# Single swaps in a nanobody against an alkyl hydroperoxide reductase domain

The target is an alkyl hydroperoxide reductase F subunit domain protein from Gammaproteobacteria.

Target sequence: MLDQNIKTQLKAYLERLESPIELVAALDESDKAAQIKELVTEIAELSDKVTARFDGNNTRRPSFGVAKAGEQPRVFFAGLPMGHEFTSLILALLQVSGYAPKVSDEVLKPD

Starting nanobody, numbered sequentially: QVQLVESGGGLVQAGGSLRLSCAASGLTSSIGSVAWFRRAPGKEREFVAAINWLLGPTYYADSVKGRFTISRDHAKNTVSLQMNSLRPEDTAVYYCAAERGDSALIPTGDEDYDYWGQGTRVTVSA

Predicted starting complex, target first:
């Protein structure tokens, strides 16, 4: 599902994880659920700090949550987060792990 | 409006090093990736390296990986490309480019970049 360019970049982001995280899927039998299963599995293969579980109890199916290992999921995706939503997924993975992105001292100069 | 100005090009012998700089001004909107592209004589412009301006991850073309290092300096509004172990095939005009938006992923196509500098020439002699 993910091409090699995306995998390389995602792997670099996953090196920033502060703690192990879990992707906790709640699936039904839909085609979207199969795509979500493939996605979370591919992400887990990119880092030994990421595991995928398929015993999610979210009533919204298909979906998956992002959790610090051993905790309840804190962020949920109710669809396949591709395109613009992939940035949201990357940020969720980092933040849930405990990575605090530096508050950017933006050097952008307003007009 | 965004303006990008490259500097640091020149003539260098194979095996040598150069450091390119891209000075950015007029950054009044979100900037995603800042990249270096290059165009050798008779060839199409190709991706060299990029960095996500806010988040920091980098991405390199296979042909330069391990030899080139891209970095950013928010205080100076600059992106730099350290080029080591230069080869004659690195000879090209090098362009700085910036992507509008807030994506975490670095695109590698020149059509994905909205702002472009004028370029700086790098010549690597055998």
């Amino acid at each position: 599902m993910l091409d090699q360019n995306i995998k390389t970049q995602l792997k670099a982001y996953l090196e920033r994880l502060e703690s192990p995280i879990e992707l906790v899927a709640a699936l039904d039998e839909s085609d979207k659920a199969a795509q979500i299963k493939e996605l979370v599995t591919e992400i887990a293969e990119l880092s030994d700090k990421v595991t995928a579980r398929f015993d999610g109890n979210n009533t919204r199916r298909p979906s998956f949550g992002v959790a610090k290992a051993g905790e309840q999921p804190r962020v949920f995706f109710a669809g396949l987060p591709m395109g613009h939503e992939f940035t949201s997924l990357i940020l969720a993975l980092l933040q849930v792990s405990g990575y605090a992105p530096k508050v950017s001292d933006e050097v952008l100069k307003p007009d | 409006q965004v303006q990008l100005v490259e500097s640091g090009g020149g003539l260098v012998q194979a095996g040598g090093s150069l450091r390119l700089s891209c000075a950015a001004s007029g950054l009044t909107s979100s900037i995603g990736s800042v990249a270096w592209f290059r165009r050798a004589p008779g060839k199409e412009r190709e991706f060299v390296a990029a960095i996500n301006w806010l988040l920091g991850p980098t991405y390199y073309a296979d042909s330069v990986k391990g030899r080139f290092t891209i970095s950013r300096d928010h205080a100076k509004n600059t992106v730099s490309l350290q080029m080591n172990s230069l080869r004659p095939e690195d000879t090209a005009v090098y362009y700085c480019a910036a992507e509008r938006g807030d994506s975490a992923l670095i695109p590698t196509g020149d059509e994905d970049y909205d702002y472009w500098g004028q370029g700086t020439r790098v010549t690597v002699s055998a």

All structures and binding effects here, however reasonable they look, are computed rather than measured.

1. The first swap, Y59W in CDR2, is predicted to be strongly deleterious relative to the starting design, which serves as the template until a variant improves on it. Binder Y59 lies against N5, T8 and Q9 on a target helix. With tryptophan the nanobody cannot be placed reliably, which suggests that the larger ring fits this polar surface poorly.

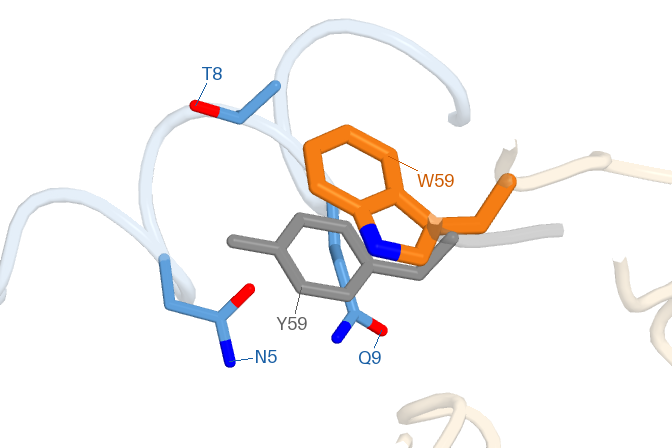
Y59W beside target N5, T8 and Q9, with the old side chain in gray, the new one in orange and target residues in blue. Dashes in these pictures mark polar contacts in a single prediction; only those that persist from model to model count as bonds in the text.

2. A104F, in CDR3, gives a much poorer predicted binder. The alanine hydrogen-bonds through its backbone to target Y13 and T87, and nestles against both and I90. The variant has no convincing binding mode, perhaps because a phenyl ring is hard to accommodate where the main chain comes so close.

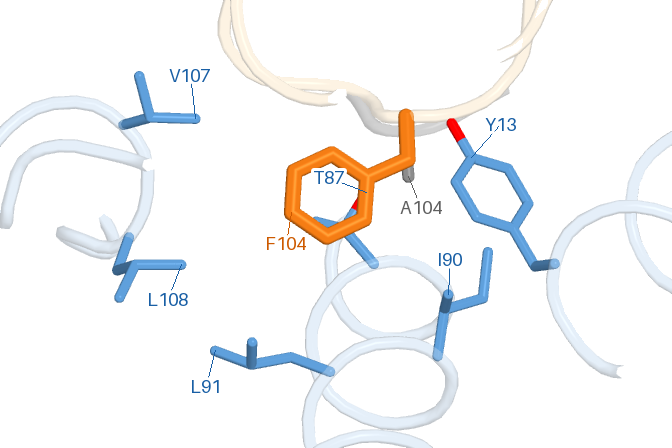
A104F with target Y13, T87, I90 and L91.

3. In CDR1, T28S is predicted to be neutral, and the template keeps threonine. A faint contact with target D111 fades and the nanobody repositions, so the threonine's methyl group seems to contribute little.

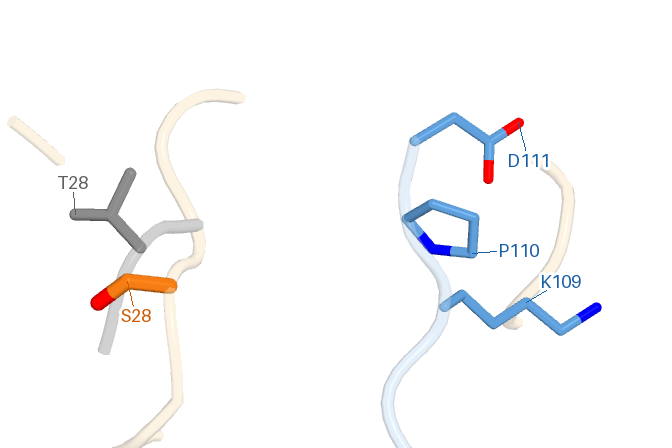
T28S near target K109, P110 and D111.

4. The CDR3 swap I106L is expected to hurt. Leucine keeps the backbone hydrogen bond to target Q9 and adds packing against it, but the nanobody moves and neighbouring binder L105 loses target I90. That hydrophobic contact may be worth more than the one gained.

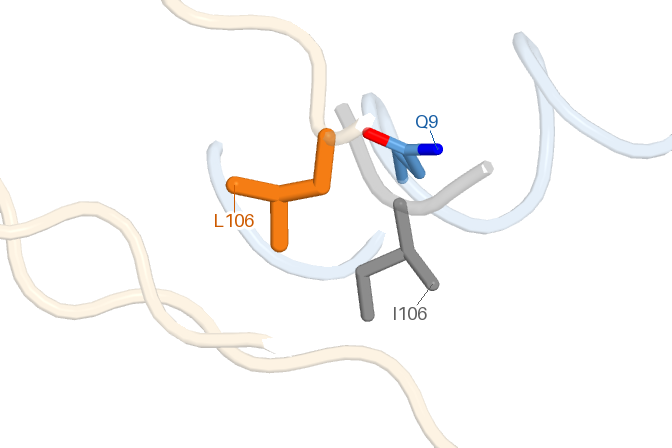
I106L beside target Q9.

5. For I106N, at the same position, the predicted effect is strongly negative. Asparagine could in principle keep the backbone bond to target Q9, yet no dependable complex emerges. Isoleucine's hydrophobic, β-branched side chain may help hold the loop in shape.

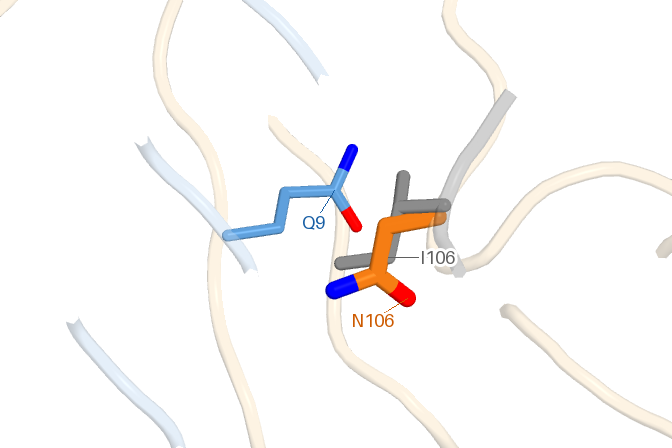
I106N laid onto the template's pose, with target Q9.

6. D102L, also in CDR3, is predicted to be deleterious. The aspartate only grazes target T87, but with leucine the docking becomes uncertain. So slight a contact does not explain the result.

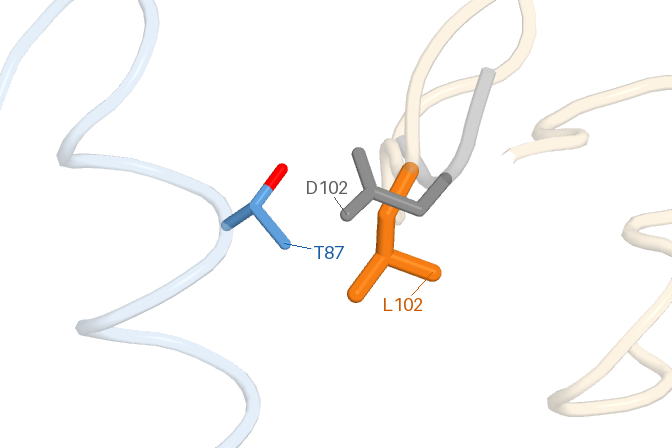
D102L near target T87.

7. Further along CDR3, T108R makes a poorer predicted binder. Threonine just brushes target N5, whereas the longer arginine rests against it and the nanobody settles differently. The added contact apparently does not repay the repositioning or the new charge.

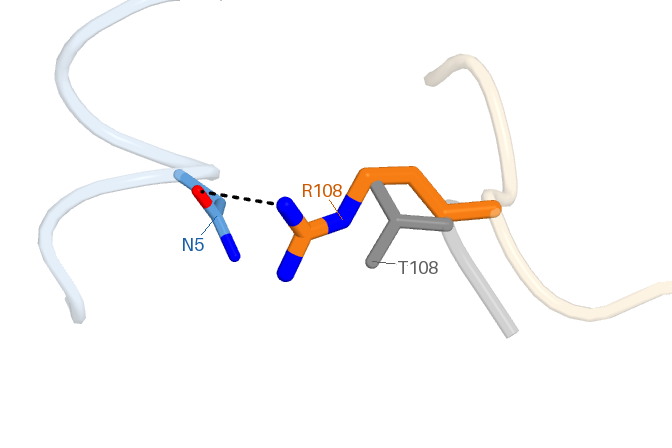
T108R beside target N5.

8. P57G, in CDR2, is predicted to be beneficial and becomes the template. Proline sits against target Y13 and R16, which glycine hardly reaches; the nanobody also moves, and binder A104 loses target I90. These losses do not account for a gain. Possibly a freer backbone lets CDR2 settle with less strain.

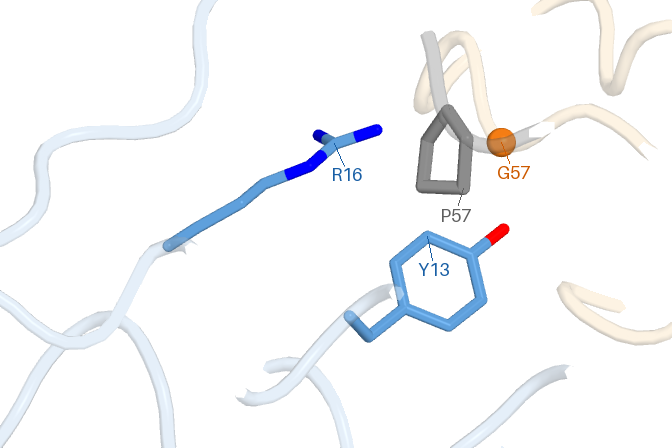
P57G with target Y13 and R16.

9. On the new template, I106L in CDR3 is expected to hurt badly. Isoleucine still makes its backbone bond to target Q9, while the leucine variant has no trustworthy placement. Since the two are isomers, side-chain shape probably matters here beyond hydrophobicity.

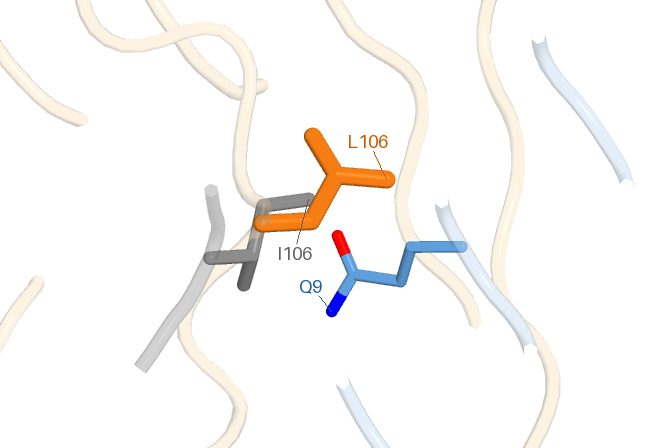
I106L in the G57 template, with target Q9.

10. The predicted effect of A104S in CDR3 is strongly negative. Alanine retains its backbone bonds and close fit to target Y13 and T87, but serine leaves the complex ill defined. A hydroxyl may be costly to bury beside the target's nonpolar F86 and I90.

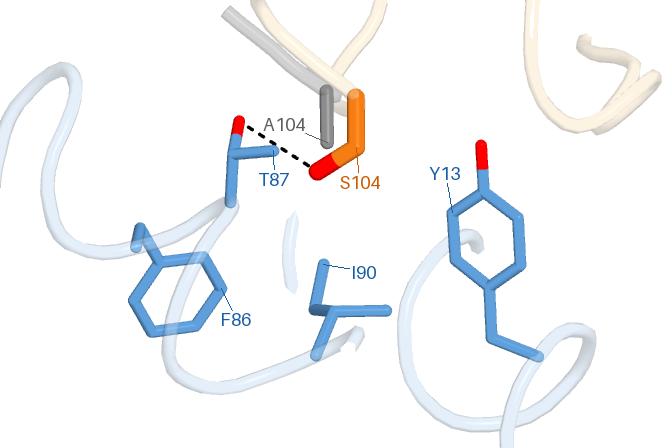
A104S among target Y13, F86, T87 and I90.

11. L54V in CDR2 leaves predicted binding essentially unchanged and is not kept. Leucine skims target K102, and valine skims V103 and V107 as well. All these contacts are marginal, as one would expect at the rim of an interface.

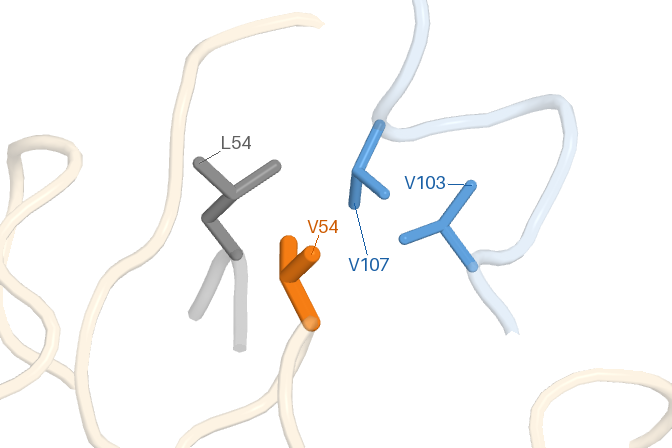
L54V near target V103 and V107.

12. With R100S in CDR3, the nanobody is a poorer predicted binder. Neither residue consistently touches the target, so the contacts offer no explanation. Arginine might support the loop's conformation or contribute through its charge.

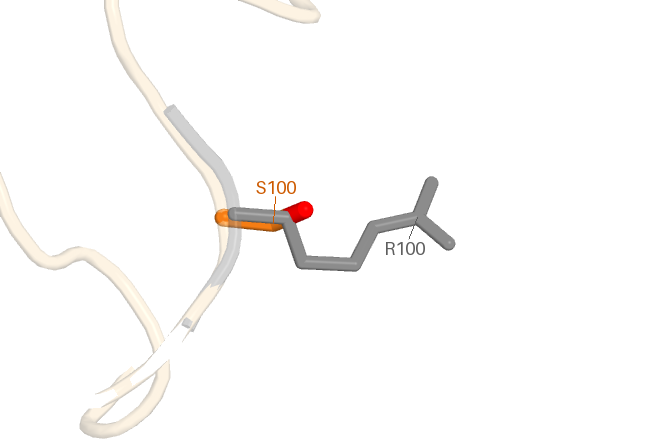
R100S, with no target residue close enough to draw.

13. Y59P in CDR2 is predicted to be highly deleterious. In this template the tyrosine leans on target T8, and with proline no credible arrangement is found. Proline removes the aromatic ring and a backbone NH while constraining the chain, so both packing and local structure may suffer.

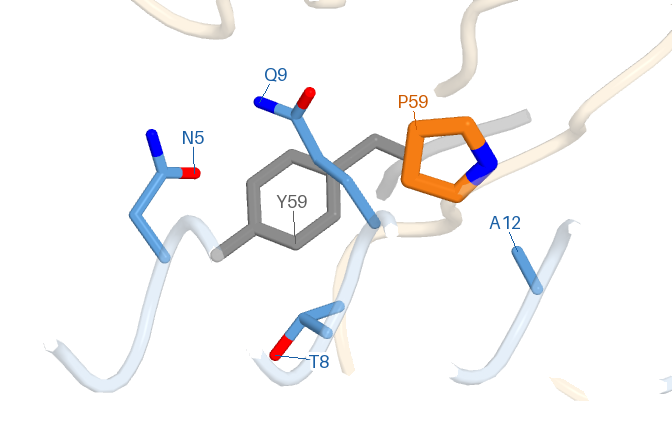
Y59P beside target N5, T8, Q9 and A12.

14. W53F in CDR2 gives a much better predicted binder and joins G57 in the template. Neither ring makes a lasting contact with the target, but the nanobody sits differently. The benefit is presumably indirect, with the smaller ring perhaps letting the surrounding loops seat better.

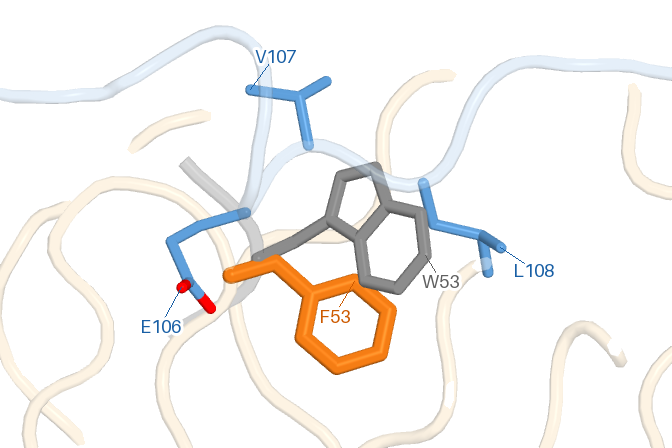
W53F with target E106, V107 and L108.

15. Nearby in CDR2, L55F is expected to hurt considerably. Leucine fits against target Y13 and L91 and makes a backbone hydrogen bond to R16. Phenylalanine keeps Y13 and the bond but loses L91, suggesting that a flat ring cannot fill this hydrophobic spot as a branched aliphatic chain does.

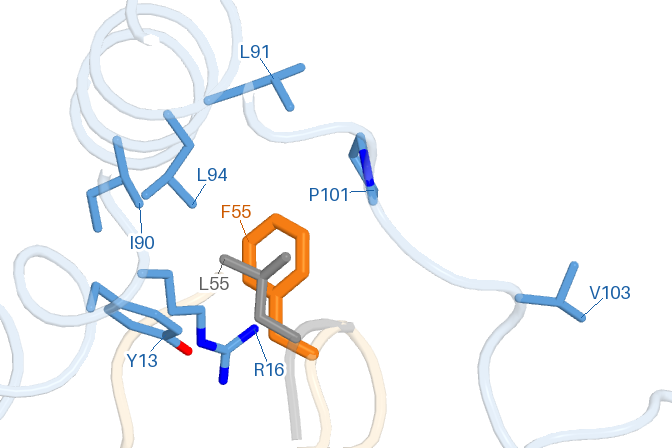
L55F among target Y13, R16, I90, L91 and L94.

16. The predicted effect of L27K in CDR1 is neutral, and the template stays as it is. Although the nanobody moves, neither side chain engages the target persistently, which may be why so large a chemical change is tolerated.

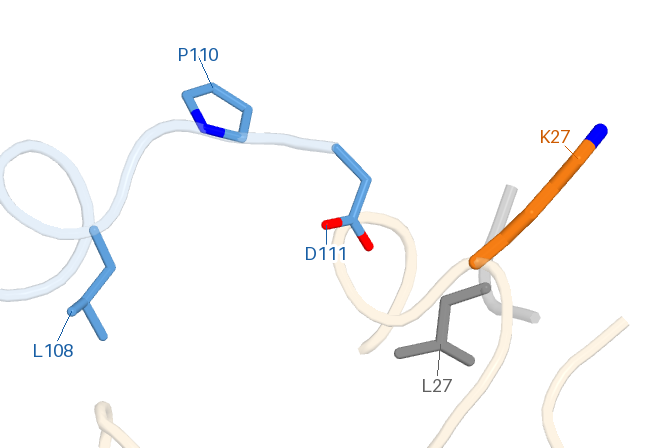
L27K near target L108, P110 and D111.

17. A104F in CDR3, now alongside F53 and G57, is predicted to be deleterious. Phenylalanine preserves the backbone bonds and packing with target Y13 and T87 and also reaches I90 and L91, but binder L55 loses its contact with target L91. The ring appears to compete with the leucine for the same patch.

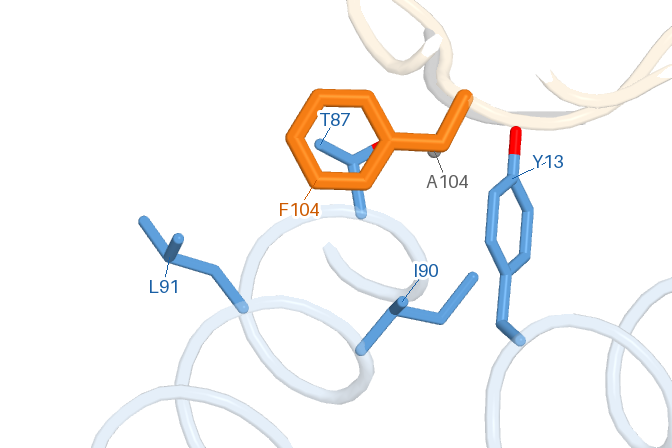
A104F in the F53/G57 template, with target Y13, T87, I90 and L91.

The best design carries P57G and W53F. It has a confidently modelled interface and is a much better predicted binder than the start.

Final sequence: QVQLVESGGGLVQAGGSLRLSCAASGLTSSIGSVAWFRRAPGKEREFVAAINFLLGGTYYADSVKGRFTISRDHAKNTVSLQMNSLRPEDTAVYYCAAERGDSALIPTGDEDYDYWGQGTRVTVSA

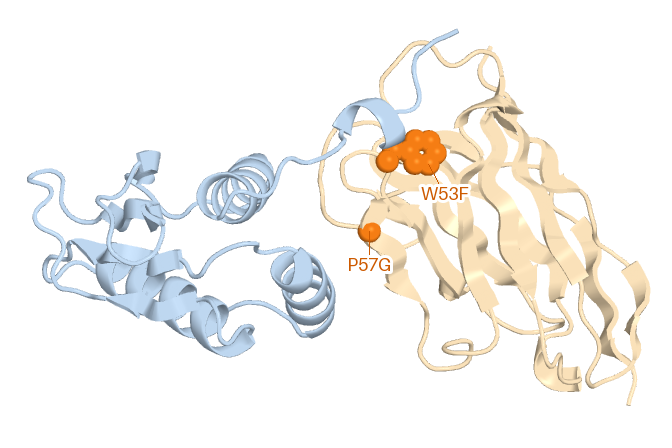
The final complex, with the target in pale blue, the binder in pale orange and the W53F and P57G positions as orange spheres.

The predictions favor a binder that meets the target's helices with backbone hydrogen bonds and closely fitted, mostly nonpolar side chains. In CDR2, that means leucine at 55, against target Y13 and L91 and bonded to R16, and tyrosine at 59, across target N5, T8 and Q9. In CDR3, it means a small alanine at 104, bonded to target Y13 and T87, and a β-branched isoleucine at 106, bonded to target Q9. Binder L105 covers target I6, Q9, F86 and I90, and framework H74 meets target D105, though no alternatives are tested at either position.

Beside these anchors, the predictions prefer phenylalanine at binder position 53 and glycine at 57, although neither makes much contact. They disfavor larger rings at 55, 59 and 104, polar side chains at 104 and 106, leucine at 106 and proline at 59. They also favor retaining binder R100, D102 and T108 over the replacements tried. An extra contact is not enough reason to keep a swap, particularly when binder L55 or L105 loses one in exchange.